Changes to a minibinder against a bacterial HTH hxlR-type domain-containing protein

The target is a bacterial HTH hxlR-type domain-containing protein: MGMRGDVYDRNCPSREIANHATSHWGSLVLGKLVEGTKRFSGLRRAVPGISEKMLAQTLQALERDGLVLREVRPVIPPHVDYTLTPLGTQVAEQIRGLFGWIEDNLPSLLAAQQAYDARRVDNV

The starting binder is: MSIKEEKEKFKKDVKELLEKAKKKGADNKEFKEYMKYAEKKGDKSDDPEELSYLFDELFDFYMAIVIYKEDR

Predicted starting complex, target first:
């Protein structure tokens, strides 16, 4: 049916899409949109630390990739709604699974960090 | 934060948003009228959540104008 991509091929378009979906801000935005349609301001509040410029750039890339639908609502005052597309939902659920795993395993991950940091004390 | 500090933050944020809107040509008449409404309502408010809601509506209004201009 269709050609399968290869994210390890720097010339494959799947590499660029993977970079957007797994980026620092892209993954967090996709994860929050699993909760449902959000306004721009709702997303900005839901992803602490993101700037307006970075959120706009992130959403534009995700929209171009076909993962997010953007709709301007013709009401007063107007606003813009962002919703996951069917493809966006599939990838966002994978990202949510990754975040859940990290959250569930945080104590073990922190212990590993502490052990690593203790070994670096001998750096002479 | 106190309600007084929340109101000062709100006023500062609204001022900054207006400057952004001017730079983008998004400070149309309807936006500025809604901004005046939001400033008056915020000044009377004792509820930080209302301040947040008012700013979100202003910001969403601003973003809708900017996106509409960029889309054509």
């Amino acid at each position: 049916m269709g050609m399968r991509g290869d994210v390890y091929d720097r010339n494959c378009p799947s590499r660029e899409i993977a970079n957007h979906a797994t980026s620092h801000w892209g993954s967090l935005v996709l994860g929050k949109l699993v909760e449902g349609t959000k306004r721009f301001s709702g997303l900005r509040r839901a992803v602490p630390g993101i700037s307006e410029k970075m959120l706009a750039q992130t959403l534009q890339a995700l929209e171009r990739d076909g993962l997010v639908l953007r709709e301007v609502r013709p009401v007063i005052p107007p606003h813009v709604d962002y919703t996951l597309t069917p493809l966006g939902t599939q990838v966002a659920e994978q990202i949510r699974g990754l975040f859940g795993w990290i959250e569930d395993n945080l104590p073990s991950l922190l212990a590993a960090q502490q052990a690593y940091d203790a070994r670096r004390v001998d750096n002479v | 934060m106190s309600i007084k500090e929340e109101k000062e933050k709100f006023k500062k944020d609204v001022k900054e948003l207006l400057e952004k809107a001017k730079k983008k040509g998004a400070d149309n008449k309807e936006f500025k009228e809604y901004m005046k409404y939001a400033e008056k309502k915020g000044d009377k408010s004792d509820d930080p959540e209302e301040l947040s809601y008012l700013f979100d509506e202003l910001f969403d209004f601003y973003m809708a104008i900017v996106i509409y201009k960029e889309d054509r």

Nothing here is measured; all structures and effects on binding are computed predictions.

Trial 1 changes the binder's A to T at position 64 and E to R at position 70. A64, in helix 3, rests against target P78 and H79, while loop residue E70 has no steady partner. For this variant, the predicted affinity improves. T64 lies against target P78 and V80, and binder I67 loses V80. The new arginine reaches target Q60, though it sits near the like charge of the target's own R70. Threonine's branched side chain may fill the space better than alanine, but either change could be responsible. Both enter the parent sequence, on which the next trial builds.

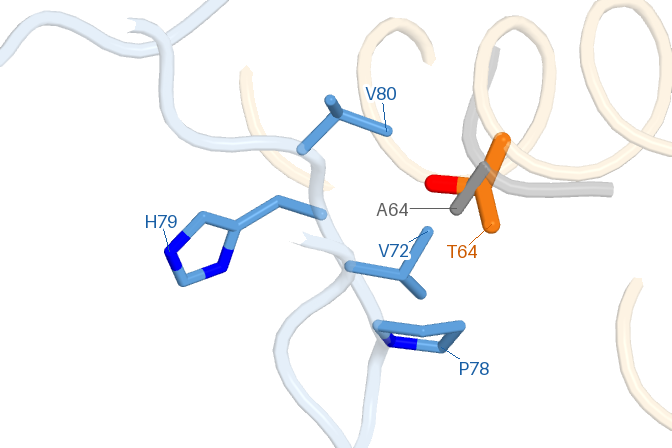
A to T at position 64, with the old side chain gray, the new one orange, and target V72, P78, H79 and V80 blue. Only one of the repeated predictions is pictured each time, with dashes for its possible hydrogen bonds; the text goes by what most predictions agree on, which may be fewer bonds.

Trial 2 changes F to L at position 59 in helix 3, where the ring touches target F40, S41, R44 and E52. With leucine, the binder is predicted to bind the target more readily. L59 keeps F40 and S41, while binder D56, T64 and I67 gain packing against target R45, H79 and V80, respectively. A smaller hydrophobic side chain probably lets the helix settle better along its length. The change joins the parent sequence.

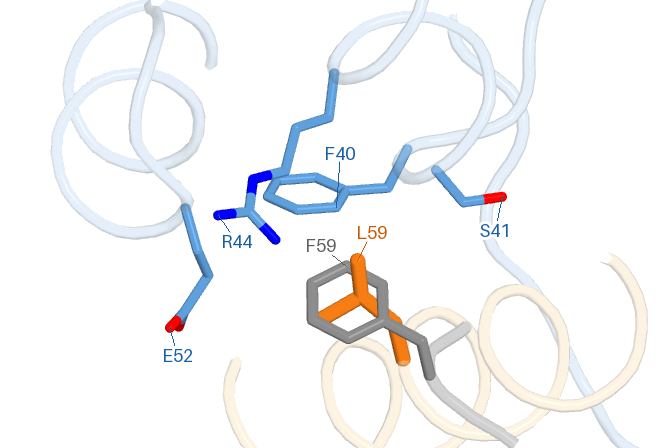
F to L at position 59, beside target F40, S41, R44 and E52.

Trial 3 changes M to F at position 63 and I to W at position 67. M63, in helix 3, contacts target F40 and E52; I67, in the following loop, contacts target R70 and V80. Given these changes, modelled binding drops. F63 adds target A56 and a backbone hydrogen bond to target R70, but W67 loses V80, and binder D71 loses its salt bridge to target R70. One or both rings may be too bulky here. Neither is kept.

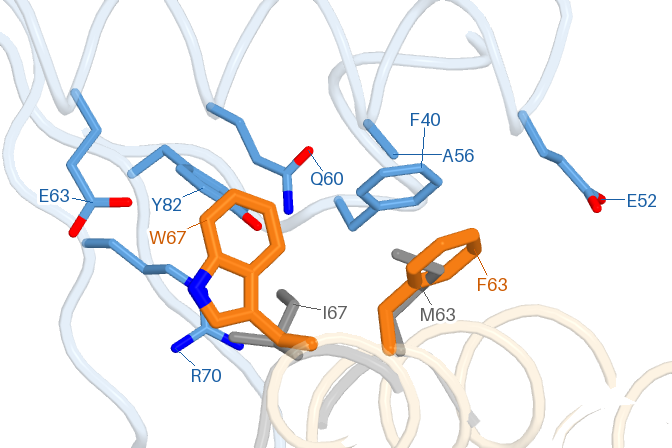
M to F at position 63 and I to W at position 67, with target residues including F40, E52, A56 and R70.

Trial 4 changes I to F at position 3, F to S at position 61 and I to S at position 67. I3, in helix 1, has no lasting target contact; F61, in helix 3, covers target P77 and P78; I67 meets target R70 and V80. For this variant, the computed affinity declines sharply. S61 only grazes the prolines, and neither F3 nor S67 engages the target. Lost hydrophobic packing is a plausible cause, though no single change is isolated. The parent sequence stands.

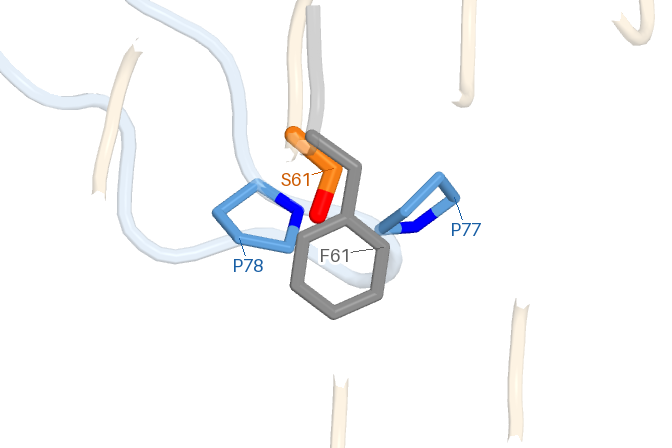
F to S at position 61, beside target P77 and P78.

Trial 5 changes I to V at position 67 and D to E at position 71. In this loop, I67 leans on target R70 and V80, and D71 pairs with that same arginine. The binder is now expected to bind less readily. E71 preserves the salt bridge, and V67 touches target R70 but not V80. The shorter valine or the more flexible glutamate could carry the cost, and both are set aside.

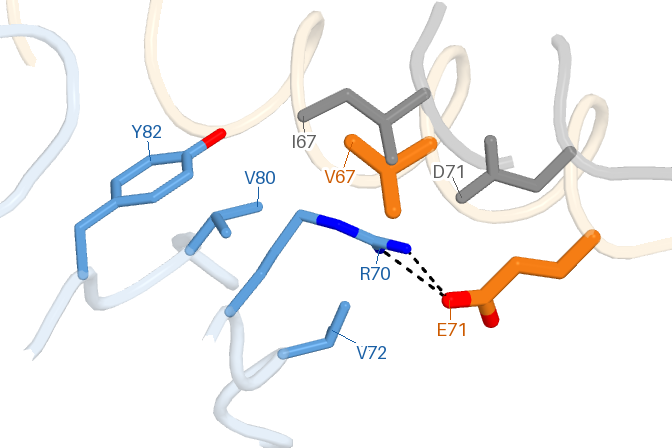
I to V at position 67 and D to E at position 71, near target R70, V72, V80 and Y82.

Trial 6 changes E to A at position 8, a helix 1 site with no steady target partner. With alanine there, predicted binding stays about level. A8 makes no lasting contact either, which likely explains the indifference. The parent sequence retains E8.

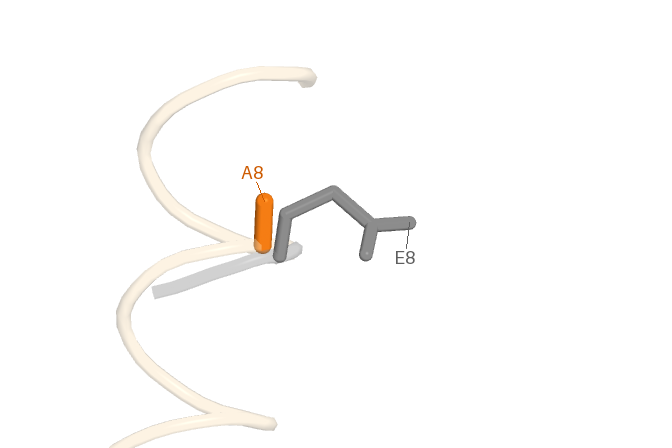
E to A at position 8, with no target residue near enough to draw.

Trial 7 changes D to P at position 56 and L to E at position 59, both in helix 3. D56 touches target S41 and forms a salt bridge with R45; L59 sits against target F40 and S41. For this pair, the predicted affinity declines steeply. P56 still touches R45 but cannot pair with its charge. E59 trades its packing for a salt bridge to target R44, and binder Y62 hydrogen-bonds to target E52. These polar gains apparently fail to cover the losses, and proline may also strain the helix. Neither change is kept.

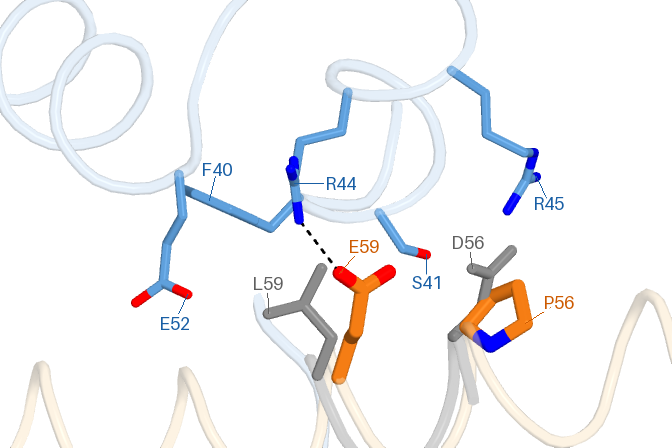
D to P at position 56 and L to E at position 59, with target F40, S41, R44, R45 and E52.

Trial 8 changes Y to R at position 53, Y to K at position 62 and I to S at position 67. In helix 3, Y53 has no stable target contact and Y62 only brushes target E52; I67 lies against target R70 and V80. The binder is now predicted to bind more readily. K62 forms a salt bridge with E52, while R53 and S67 have no steady partners. Binder M63 gains a backbone hydrogen bond to target R70, and the binder's R70 leaves both that arginine and target Q60. The new charge pair and reduced repulsion may each help, though their shares are unknown. All three changes enter the parent sequence.

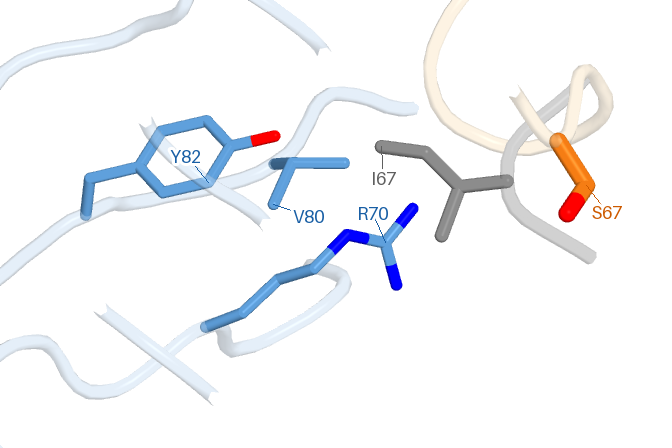
I to S at position 67, near target R70, V80 and Y82.

Trial 9 changes L to G at position 59, Y to R at position 68 and D to S at position 71. L59 now contacts target F40, S41 and E52, loop residue Y68 touches target A56, and D71 no longer has a regular partner. Given these changes, computed binding drops sharply. The binder cannot be placed reliably on the target, so its contacts are unknown. Glycine removes a hydrophobic side chain and tends to loosen helices, making it a suspect, but the other changes may contribute. The parent sequence stands.

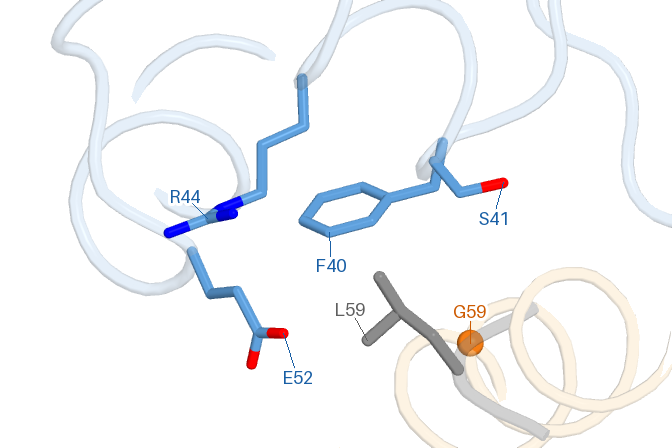
L to G at position 59, with target F40, S41, R44 and E52.

Trial 10 changes D to S at position 56 and T to M at position 64. D56 touches target S41 and pairs with R45; T64 nestles among target V72, P78, H79 and V80. For this variant, the modelled affinity declines greatly. S56 makes a hydrogen bond to R45 in place of the salt bridge. Both M64 and binder D60 lose H79, and binder F61 loses target P77. The missing charge, a long methionine displacing its neighbours, or both could explain this. Neither change is kept.

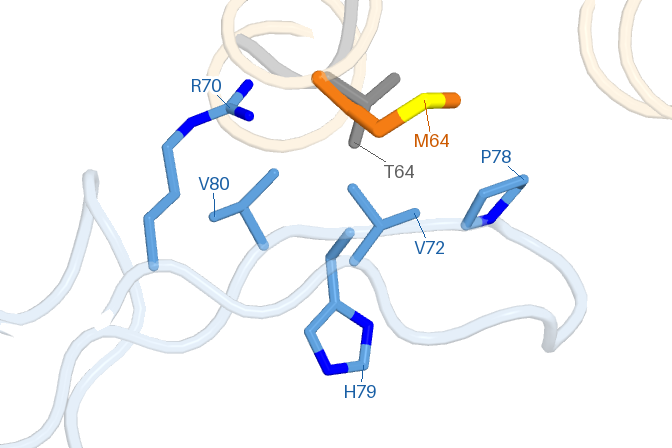
T to M at position 64, among target R70, V72, P78, H79 and V80.

Trial 11 changes E to A at position 8 and F to S at position 61. E8 is off the interface, while F61 rests on target P77 and P78. The binder is now expected to bind far less readily. A8 remains without a partner, and S61 scarcely reaches the prolines. Since the alanine alone is about neutral in trial 6, albeit in an earlier parent sequence, the likelier cause is the loss of a flat aromatic face against the proline rings. Both changes are set aside.

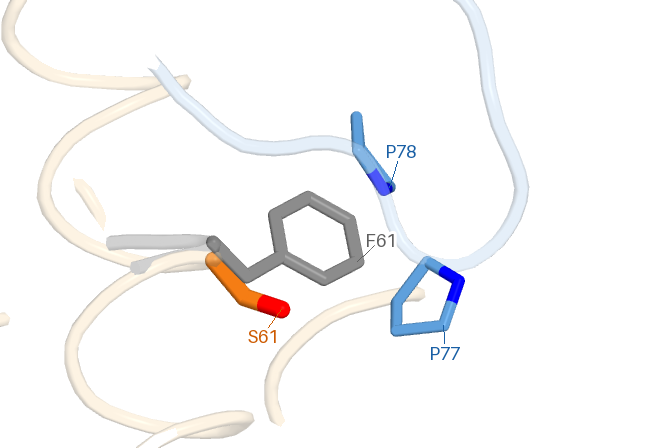
F to S at position 61, opposite target P77 and P78.

Trial 12 changes L to V at position 17, a helix 1 residue without sustained target contact. Given valine, predicted binding drops. V17 also stays off the target, and binder D60 gains a hydrogen bond to the backbone of target F40. The contacts do not explain the decline; packing within the binder may suffer. The parent sequence retains L17.

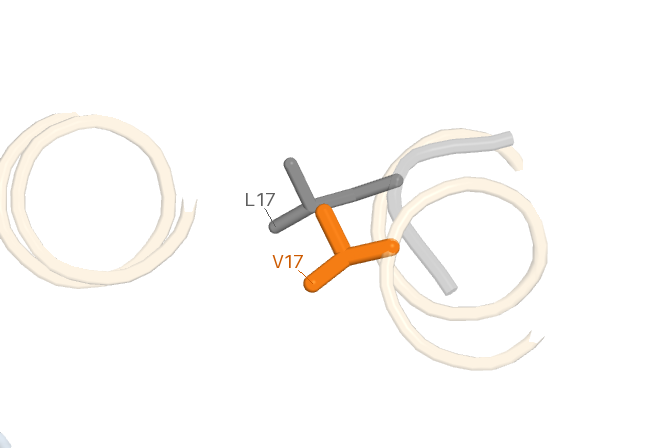
L to V at position 17, with the old binder overlaid on the new pose and no target residue near enough to draw.

Trial 13 changes F to S at position 61 and Y to M at position 68. F61 covers target P77 and P78, and Y68 meets target A56. For this variant, the computed affinity declines. S61 only skims P78, and M68 moves to target V72. Binder T64 loses V72 but hydrogen-bonds to the target backbone at P78 and H79, while binder S67 replaces M63 in bonding to target R70. The rearrangement seems insufficient to make up for the lost aromatic packing. The parent sequence stands.

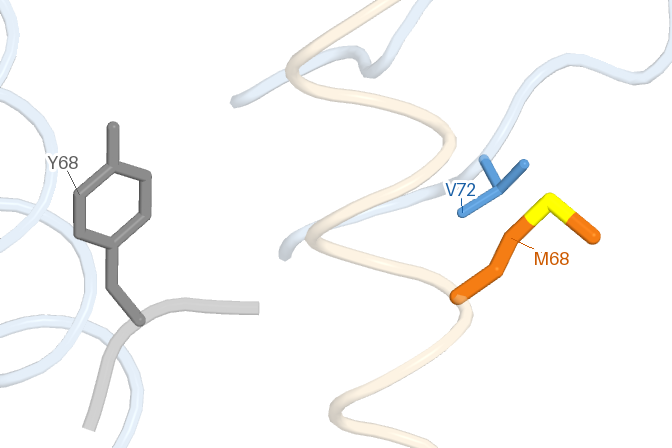
Y to M at position 68, beside target V72, with the old binder overlaid on the new pose.

Trial 14 changes S to T at position 45 and F to S at position 61. Binder S45 lies in a loop with no regular target partner; F61 lies on target P77 and P78. The binder is now predicted to bind less readily. T45 adds no contact and S61 hardly meets the prolines, which again suggests that the ring matters. Neither change is kept.

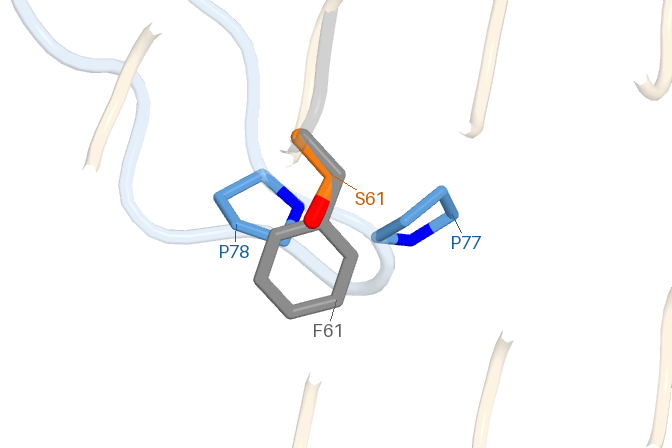
F to S at position 61, next to target P77 and P78.

Trial 15 changes K to H at position 24, K to R at position 41 and F to S at position 61. The lysines, in helices 1 and 2, make no lasting target contact, whereas F61 contacts target P77 and P78. Given these changes, modelled binding drops. H24 and R41 find no partners, S61 keeps only a faint contact with the prolines, and binder L59 loses target E52. The serine is the likeliest cause, though it is not tested alone. The parent sequence stands.

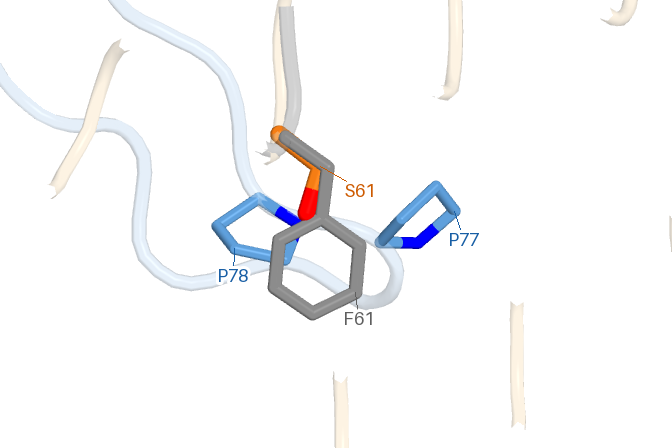
F to S at position 61, shown with target P77 and P78.

Trial 16 changes D to Y at position 60 and T to Y at position 64. D60, in helix 3, fits against target R39, S41 and H79 and hydrogen-bonds to both the side chain and backbone of S41. T64 contacts target V72, P78, H79 and V80. For this variant, the predicted affinity declines steeply. No dependable bound arrangement emerges. The tyrosines may be too large for these close-fitting sites, and the aspartate's hydrogen bonds are presumably lost. Both changes are set aside.

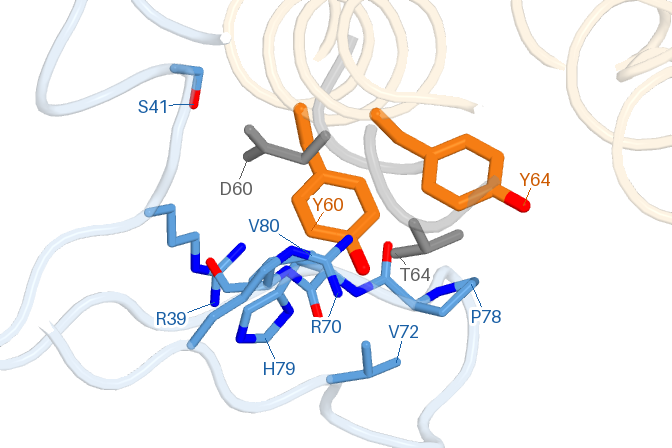
D to Y at position 60 and T to Y at position 64, overlaid on the earlier pose near target residues including R39, S41, P78 and H79.

Trial 17 changes D to G at position 60 and Y to F at position 68. D60 hydrogen-bonds to target S41 beside R39 and H79, and Y68 touches target A56. The binder is now expected to bind far less readily. Its placement is too uncertain to assign contacts. Phenylalanine removes only a hydroxyl, whereas glycine removes an entire hydrogen-bonding side chain, so position 60 is the more plausible cause. Neither change is kept.

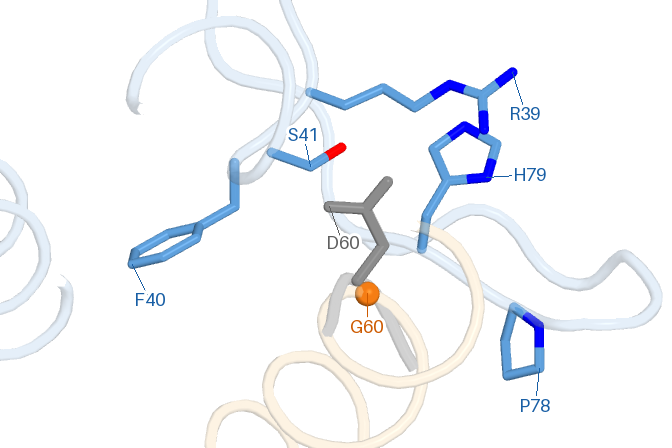
D to G at position 60, with target R39, F40, S41, P78 and H79.

The best design is the parent sequence from trial 8, predicted to bind far better than the starting binder. It carries R53, L59, K62, T64, S67 and R70: MSIKEEKEKFKKDVKELLEKAKKKGADNKEFKEYMKYAEKKGDKSDDPEELSRLFDELLDFKMTIVSYKRDR

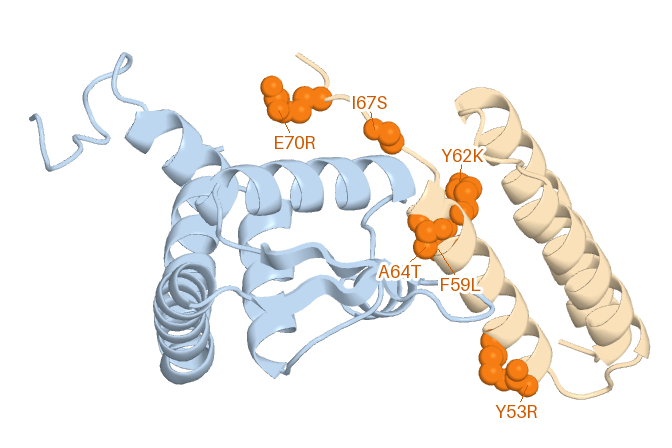
The final complex, with the target pale blue, the binder pale orange and side chains that differ from the start as orange spheres.

The predictions favor an interface carried by the binder's helix 3. Its polar contacts come from aspartate at 56, paired with target R45, and aspartate at 60, hydrogen-bonded to target S41. Lysine at 62 complements target E52, although its benefit is seen only alongside other changes. For packing, they favor leucine over phenylalanine at 59 against target F40 and S41, the clearest single gain. They also point to methionine at 63 beside target F40, an aromatic ring at 61 over target P77 and P78, and a compact threonine at 64 among target V72, P78, H79 and V80.

The predictions disfavor serine at 61, loss of either aspartate, glycine or glutamate at 59, and added aromatic bulk at 60, 63, 64 or 67, though all of this comes from combined changes. Hydrophobic packing at 67 appears dispensable in a suitable context. Away from the interface, they tolerate alanine at 8 but favor keeping leucine over valine at 17.